The starting design was an antibody Fv modelled against a bacterial toxin of the BrnT family.

Target sequence: MEFEWDDDKAAANLRKHGVAFEDAVRVFFDPLAIREQDRVVDGEERWQIIGTIGGYTLLLVAHTTTDQNNGKELIRIISARKAEKIERRRYEAS

Starting design: VH: EVQLVESGGGLVQPGGSLRLSCAASGYTFRRYIINWVRQAPGKGLEWMGWIVPKNGKTIYADSVKGRFTFSLDTSKSTAYLQMNSLRAEDTAVYYCARQLSSDSIDYWGQGTLVTVSS VL: DIQMTQSPSSLSASVGDRVTITCKASQNILSFLAWYQQKPGKAPKALIYSASSLQSGVPYRFSGSGSGTDFTLTISSLQPEDFATYYCQQYYGFPWTFGQGTKVEIK

Predicted starting complex, target first:
């Protein structure tokens, strides 16, 4: 897997949600993460992943995904925030 | 208070089988991944794979795939390593080690020695 | 497989010395690197995760740095209990792999 994001969006996300995109990457390495397609926006598939970044901190991360010619998945992080009560219940039930 | 206790090691002949246990206590078992790591005498560490207690998902390193099986008894907070078709190169101290989700390993058991010799 | 190469393989140092151990990954692993300490006849003990974060209860004389491919473990003032073998480990891609170890011995 490889990761990318817009630096201005990362800075805005940190100010708004207190979550750095560098930390949000860790969610993709949670073997218990719930990953699902959310919706299509302007012909682009949007995904959500619910997973942990360490300790007991649970995030919801919105992202896109593209298969690259080198065989690696490219993940673009759009937003990241702490999970809400409903999302935590889904994660813990799975 | 966290404890991981491996047991079941011993002397076994080549081609034999052995089952190791990893008894966990002092934490919520289903929240942590159990890794198996081995260390041949005088050598470095080799990751063998993991098992996820929450859903039973496994990943095996190529060196052990097909010969070794990870399993769980969640009611006993215990992970198992079934080793079949043992070879001399499987002689090692076997560790279980816990990991919280995407974190690294944070706690190791004391290890149990397996010796494969005629 | 991602190869992890440690330098040096061994070193001798005196109590109070600053000790630096390096670990190089064969490809970019971001900050998915951990450091472990192992004393003879004992299980490994976790020191550092995420390249630079200390595990709970680890003395502040231990520090980690680096990202991408080049990583460093530093012991700012070596203590008698720090004589051990140190391993780096990547947890970015399967199979997870360890460096070959660096033995720190008393001079």
């Amino acid at each position: 897997m490889e990761f990318e994001w817009d630096d201005d969006k990362a800075a805005a996300n940190l100010r708004k949600h207190g979550v750095a995109f560098e930390d949000a990457v860790r969610v993709f390495f949670d073997p218990l993460a719930i990953r699902e397609q959310d919706r299509v926006v302007d012909g682009e598939e949007r995904w959500q992943i619910i997973g942990t970044i360490g300790g007991y901190t649970l995030l919801l991360v919105a992202h896109t995904t593209t298969d690259q010619n080198n065989g690696k998945e490219l993940i673009r992080i759009i937003s990241a925030r702490k999970a809400e009560k409903i999302e935590r219940r889904r994660y813990e039930a799975s | 208070e966290v404890q991981l206790v491996e047991s079941g090691g011993g002397l076994v002949q080549p081609g034999g089988s052995l089952r190791l246990s990893c008894a966990a206590s002092g934490y919520t078992f289903r929240r942590y991944i159990i890794n198996w790591v081995r260390q041949a005498p005088g050598k470095g560490l080799e990751w063998m794979g993991w098992i996820v207690p929450k859903n039973g998902k496994t990943i095996y390193a190529d060196s052990v795939k097909g010969r070794f099986t990870f399993s769980l008894d969640t009611s006993k907070s215990t992970a198992y390593l079934q080793m079949n078709s043992l070879r001399a190169e499987d002689t090692a101290v076997y560790y279980c080690a816990r990991q919280l989700s995407s974190d690294s390993i944070d706690y190791w058991g004391q290890g149990t020695l397996v010796t494969v010799s005629s | 497989d991602i190869q992890m190469t440690q330098s040096p393989s061994s070193l001798s140092a005196s109590v109070g010395d600053r000790v630096t151990i390096t670990c190089k990954a064969s490809q970019n692993i971001l900050s998915f690197l951990a450091w472990y300490q192992q004393k003879p006849g004992k299980a490994p003990k976790a020191l550092i995760y995420s390249a630079s974060s200390l595990q709970s209860g680890v003395p502040y004389r231990f520090s980690g740095s680096g990202s991408g491919t080049d990583f460093t473990l530093t012991i700012s003032s070596l203590q008698p209990e720090d004589f051990a073998t140190y391993y780096c480990q990547q947890y970015y891609g399967f199979p997870w792999t360890f460096g070959q170890g660096t033995k720190v011995e008393i001079k």

Numbering is sequential along each chain. Heavy-chain Ile33, Trp50, Val52 and Lys54 covered the target's Pro31–Leu32 loop, while heavy-chain Ser101 and Ser102 hydrogen-bonded to target Thr52. Light-chain Phe32 lay against target Val25, Arg26 and Phe29, and light-chain Tyr92 reached the target's N-terminus. Every structure and outcome here was computed, with no binding measurements involved.

The first variant had tyrosine in place of heavy-chain Val52 and alanine in place of heavy-chain Ser101. Its predicted binding was impaired. It could not be placed reliably, leaving its contacts unknown. Tyrosine may have crowded target Leu32, which the valine had touched, and alanine lacked the hydroxyl that had bonded to target Thr52. The starting design remained the working design.

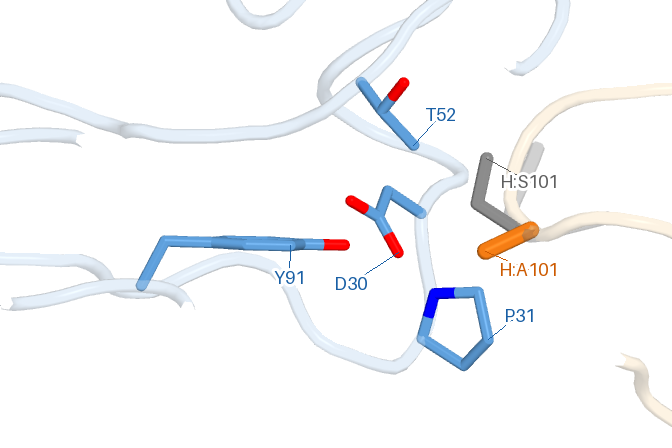
Alanine in place of heavy-chain Ser101 near target Asp30 and Thr52, with the old side chain gray, the new one orange and target residues blue. Throughout, dashed lines are the polar contacts of just the one model drawn; the text goes by what most predictions agree on, which may be fewer bonds.

With lysine in place of heavy-chain Arg30 and proline in place of heavy-chain Ser101, the predicted effect on affinity was beneficial. Hydrogen bonds from these positions to target Glu92 and Thr52 disappeared, but proline stayed against target Asp30. Heavy-chain Lys54 picked up the Glu92 backbone, and heavy-chain Asn55 met target Leu32. Proline restricts backbone motion and may have steadied CDR-H3, although neither mutation was tested alone. Both entered the working design.

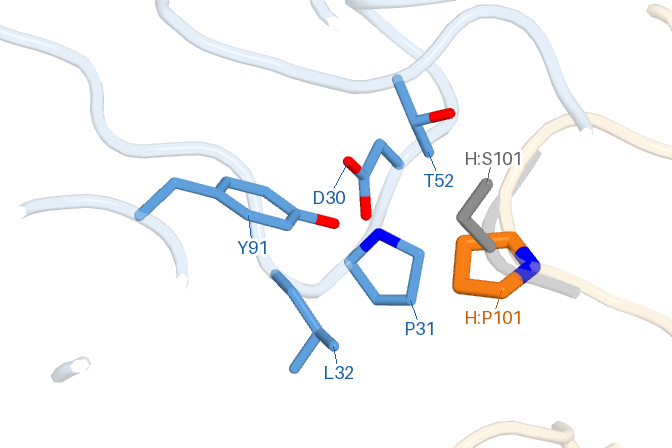
Proline in place of heavy-chain Ser101, with target Asp30, Pro31, Leu32 and Thr52.

Serine in place of heavy-chain Pro101, with proline in place of heavy-chain Ser102, greatly reduced predicted binding relative to the working design. No dependable pose emerged. Ser102 had hydrogen-bonded to target Arg26 and Thr52, using both its side chain and its backbone. Proline has neither a hydroxyl nor a backbone NH, so it probably could not maintain that network.

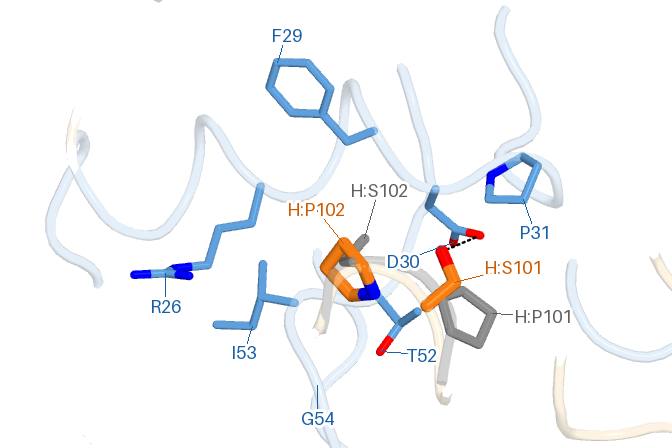
Serine and proline in place of heavy-chain Pro101 and Ser102, with target Arg26, Asp30 and Thr52.

Serine in place of heavy-chain Arg31 and valine in place of light-chain Tyr92 gave a much looser predicted binder. Its position on the target was uncertain. The arginine had rested on target Tyr56, while the tyrosine had touched target Phe3 and Phe29 and bonded to the Met1 backbone. Both replacements were plausibly too short to reach those partners.

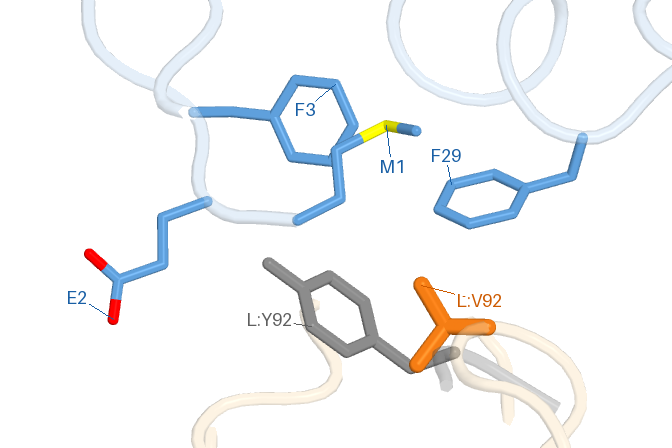
Valine in place of light-chain Tyr92, with target Met1, Phe3 and Phe29.

Once glutamine was introduced in place of light-chain Ser31 and leucine in place of light-chain Tyr92, the binder was predicted to weaken. Where serine had only grazed target Arg26, glutamine hydrogen-bonded to target Asp23. Leucine kept target Phe29 but lost Phe3 and Met1, suggesting that the new polar contact did not repay the loss of tyrosine's ring and hydroxyl.

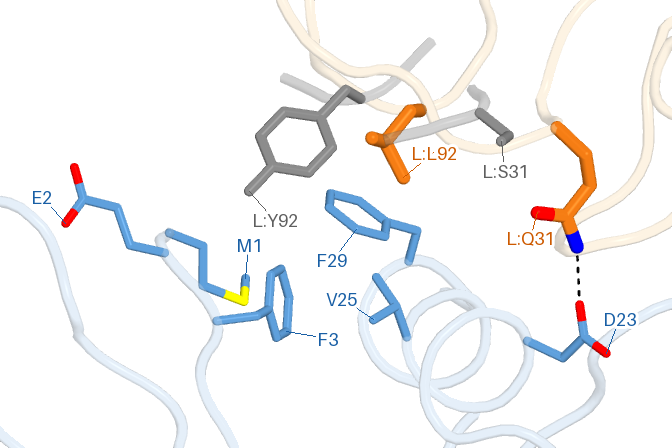
Glutamine and leucine in place of light-chain Ser31 and Tyr92, with target Met1, Phe3, Asp23 and Phe29.

Leucine in place of heavy-chain Lys54, with isoleucine in place of light-chain Phe32, severely impaired predicted binding. Leucine preserved the nonpolar contact with target Leu32 but could not bond to the target's Glu92 backbone. Isoleucine only brushed target Arg26, whereas the flat phenyl ring had also covered Val25 and Phe29. Hydrophobicity alone seemed insufficient.

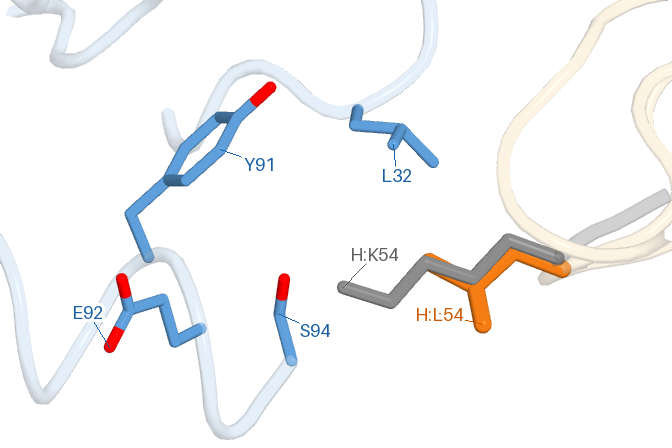
Leucine in place of heavy-chain Lys54, with target Leu32, Glu92 and Ser94.

For glycine in place of light-chain Ser50 and arginine in place of light-chain Tyr92, the expected effect on affinity was strongly detrimental. The model found no convincing arrangement. Glycine removed the hydroxyl that had bonded to target Arg26, and arginine put a charge where tyrosine had met target Phe3 and Phe29. Either could have been costly.

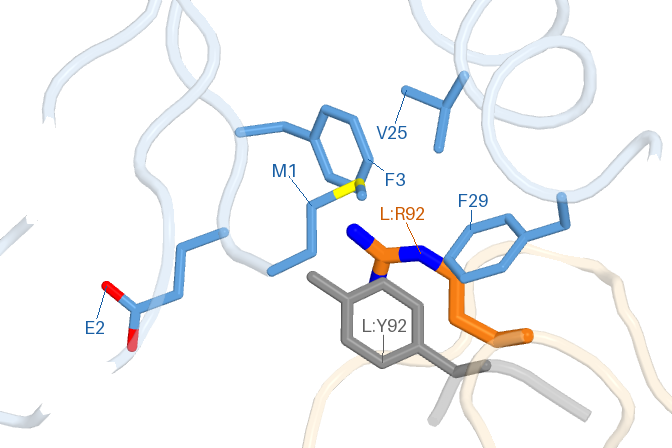
Arginine in place of light-chain Tyr92, with target Met1, Phe3 and Phe29.

The predicted effect of glycine in place of heavy-chain Asn55 and isoleucine in place of heavy-chain Ser102 was a large reduction in binding. The pose was unresolved. Glycine had no side chain to offer target Leu32. Isoleucine, like proline earlier, lacked serine's hydroxyl, and its bulk may have fitted poorly among target Arg26, Thr52 and Ile53.

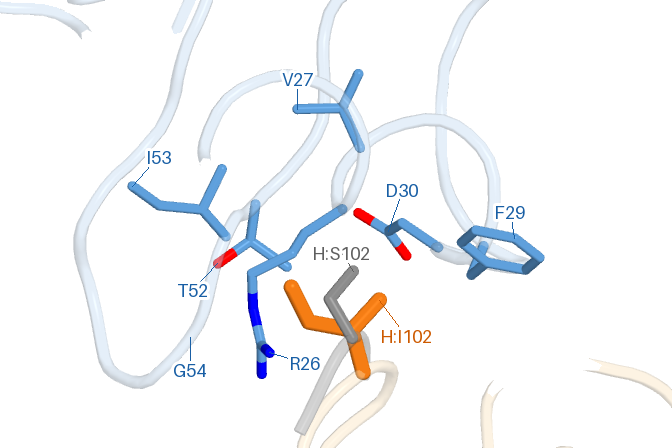
Isoleucine in place of heavy-chain Ser102, with target Arg26, Thr52 and Ile53.

Tyrosine in place of heavy-chain Lys54 and valine in place of heavy-chain Asn55 produced a far looser binder in the prediction. No trustworthy complex formed. Both original residues had touched target Leu32, and the stiffer replacements may have been unable to do so while also reaching the target's Glu92 backbone, as flexible lysine had.

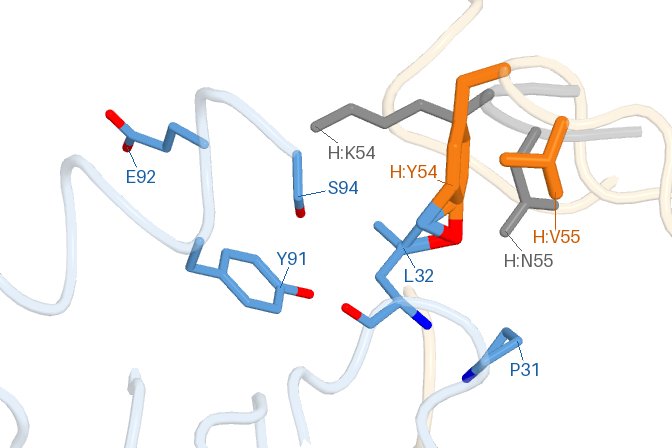
Tyrosine and valine in place of heavy-chain Lys54 and Asn55, with target Leu32 and Glu92.

With tyrosine in place of both heavy-chain Leu100 and light-chain Phe32, the binder became tighter in the model. The pose shifted. Light-chain Tyr32 kept its ring against target Arg26, left Val25 and Phe29, and gained a hydrogen bond to the target's Ile53 backbone, which phenylalanine's side chain could not make. Heavy-chain position 100 merely traded a faint contact with target Gly55 for one with Tyr91. Heavy-chain Pro101 now met target Leu32, and heavy-chain Lys54 moved its bond to target Ser94. The added light-chain hydroxyl was a plausible contributor, but was not isolated. Both mutations were carried forward.

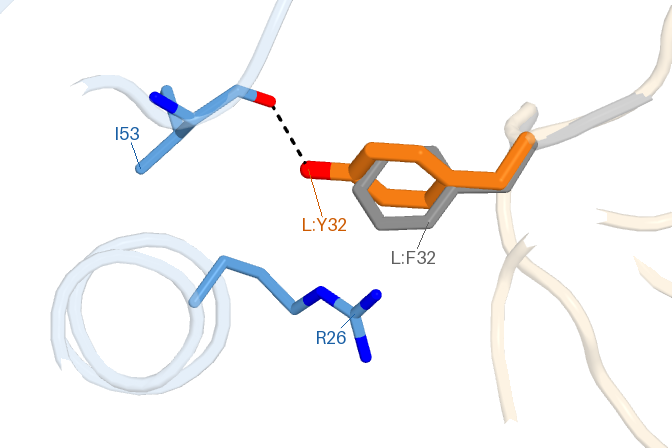
Tyrosine in place of light-chain Phe32 beside target Arg26 and Ile53, with the old binder laid onto the new pose.

Predicted binding was badly impaired with threonine in place of heavy-chain Pro101 and glutamine in place of light-chain Tyr92. The variant could not be docked with confidence. In the shifted pose, these residues had rested against target Leu32 and Arg26, respectively. Flexible polar replacements may have sacrificed both packing and loop shape.

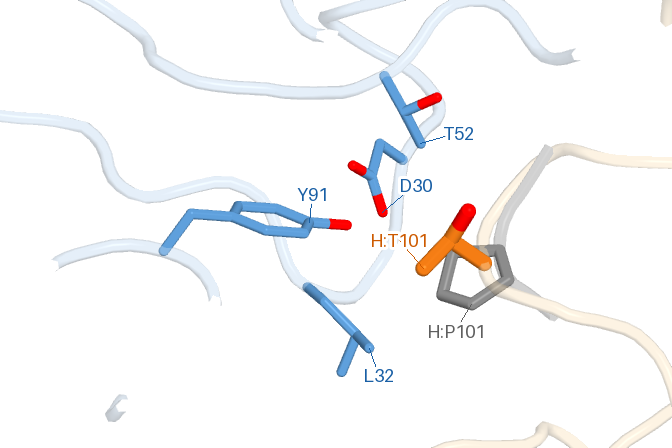
Threonine in place of heavy-chain Pro101, with target Asp30, Leu32 and Thr52.

Alanine in place of heavy-chain Tyr100 and asparagine in place of heavy-chain Asp103 were computed to be highly detrimental to affinity. The binding geometry was unclear. Asp103 had lain against target Gly54 and bonded to the Gly55 backbone, and neutral asparagine might accept that bond less well. Tyr100 had hardly touched the target, so any cost of removing its ring may have been indirect.

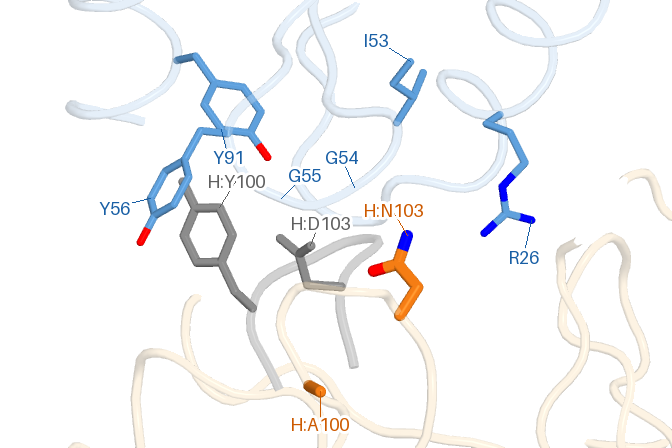
Alanine and asparagine in place of heavy-chain Tyr100 and Asp103, with target Gly54, Gly55 and Tyr91.

Judged against the working design, arginine in place of heavy-chain Lys54 and phenylalanine in place of light-chain Tyr92 reduced predicted binding. Arginine retained lysine's contacts and added a bond to the target's Tyr91 backbone. Phenylalanine kept a bond from its own backbone to target Arg26 but no longer packed against that residue. Even a conservative pair with an extra hydrogen bond could therefore lose ground.

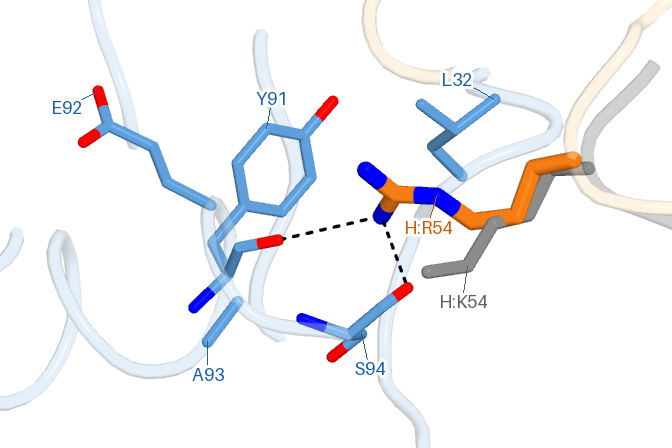
Arginine in place of heavy-chain Lys54, with target Leu32, Tyr91 and Ser94.

Aspartate in place of heavy-chain Val52, with tyrosine in place of heavy-chain Lys54, made a much looser predicted binder. Its placement was unreliable. Aspartate brought a charge to a nonpolar contact with target Pro31, and tyrosine may have lacked lysine's ability to follow target Leu32 while bonding to Ser94.

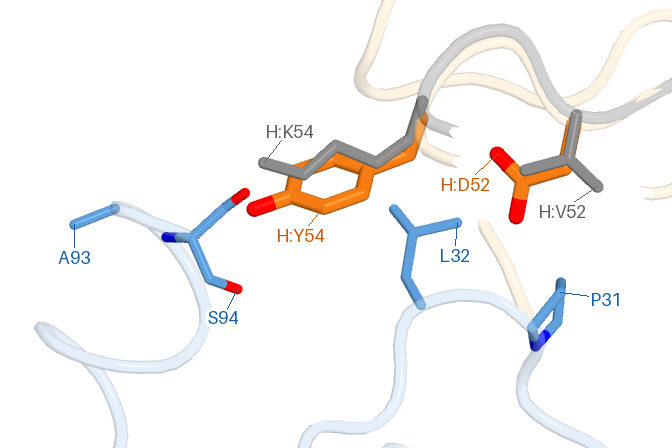
Aspartate and tyrosine in place of heavy-chain Val52 and Lys54 near target Pro31, Leu32 and Ser94, with the variant laid onto the earlier pose.

Once histidine stood in place of heavy-chain Arg31 and proline in place of heavy-chain Val52, predicted binding became far weaker. Histidine touched target Glu92 and bonded to its backbone, where arginine had made only glancing contacts, and proline kept valine's contact with target Pro31. Light-chain Tyr92 lost its packing against target Arg26, but the contacts did not explain so large a decline.

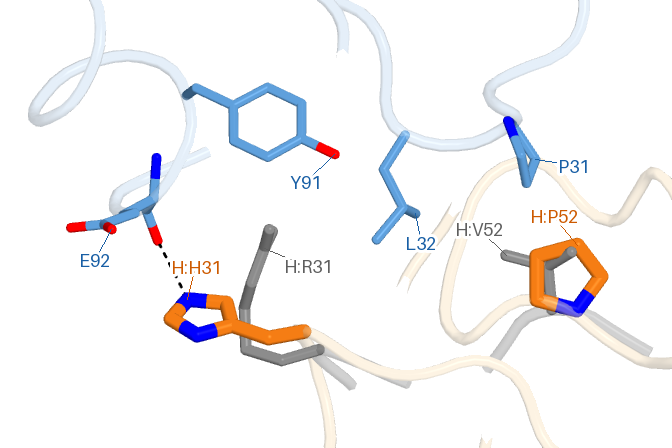
Histidine and proline in place of heavy-chain Arg31 and Val52, with target Pro31, Leu32 and Glu92.

With arginine in place of heavy-chain Lys30 and isoleucine in place of light-chain Trp96, predicted binding improved. Lysine had only skimmed target Leu32, whereas the restored arginine bonded to the target's Ser94 backbone, taking over from heavy-chain Lys54. Neither residue at light-chain position 96 made steady target contact, so any contribution there was probably indirect. Both mutations were kept.

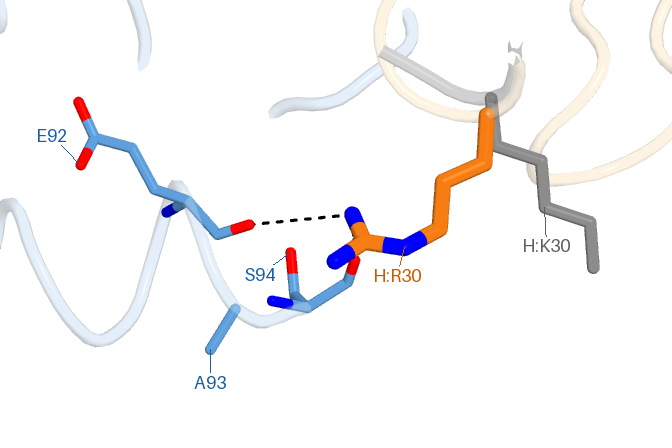
Arginine in place of heavy-chain Lys30, with target Glu92, Ala93 and Ser94.

This working design was the best overall, with a confidently modelled interface and far better predicted binding than the start. It differed from the start by heavy-chain Tyr100 and Pro101 and light-chain Tyr32 and Ile96.

Final design: VH: EVQLVESGGGLVQPGGSLRLSCAASGYTFRRYIINWVRQAPGKGLEWMGWIVPKNGKTIYADSVKGRFTFSLDTSKSTAYLQMNSLRAEDTAVYYCARQYPSDSIDYWGQGTLVTVSS VL: DIQMTQSPSSLSASVGDRVTITCKASQNILSYLAWYQQKPGKAPKALIYSASSLQSGVPYRFSGSGSGTDFTLTISSLQPEDFATYYCQQYYGFPITFGQGTKVEIK

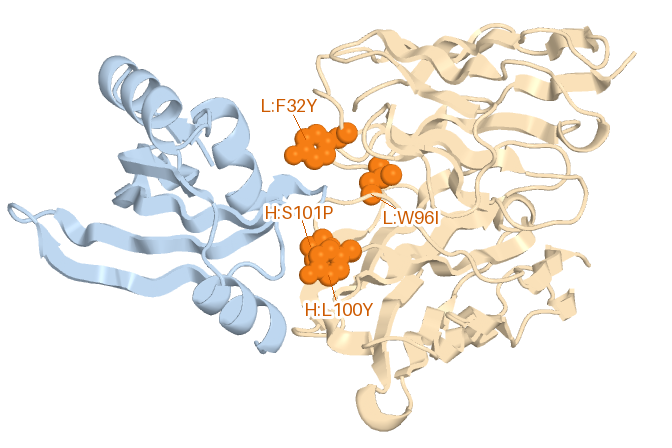
The final complex, with the target pale blue, the binder pale orange and side chains differing from the start as orange spheres.

Because mutations came in pairs, individual preferences remained inferences. Over target Pro31 and Leu32, the predictions favored compact nonpolar side chains: heavy-chain Ile33, Val52 and Pro101. Along the target's Thr52–Gly55 stretch, they favored backbone hydrogen bonds from small polar residues, heavy-chain Ser102 and Asp103. Against target Arg26, they favored tyrosines at light-chain positions 32 and 92, the former also bonding to target Ile53. The target's Tyr91–Ser94 tail suited long, flexible hydrogen-bond donors: heavy-chain Arg30, Arg31 and Lys54.

The predictions argued against bulk, charge or proline at heavy-chain position 52, against removing the hydroxyl of heavy-chain Ser102, and against giving up either light-chain aromatic ring. They also disfavored every variant that replaced heavy-chain Lys54 or light-chain Tyr92, even with a close chemical relative.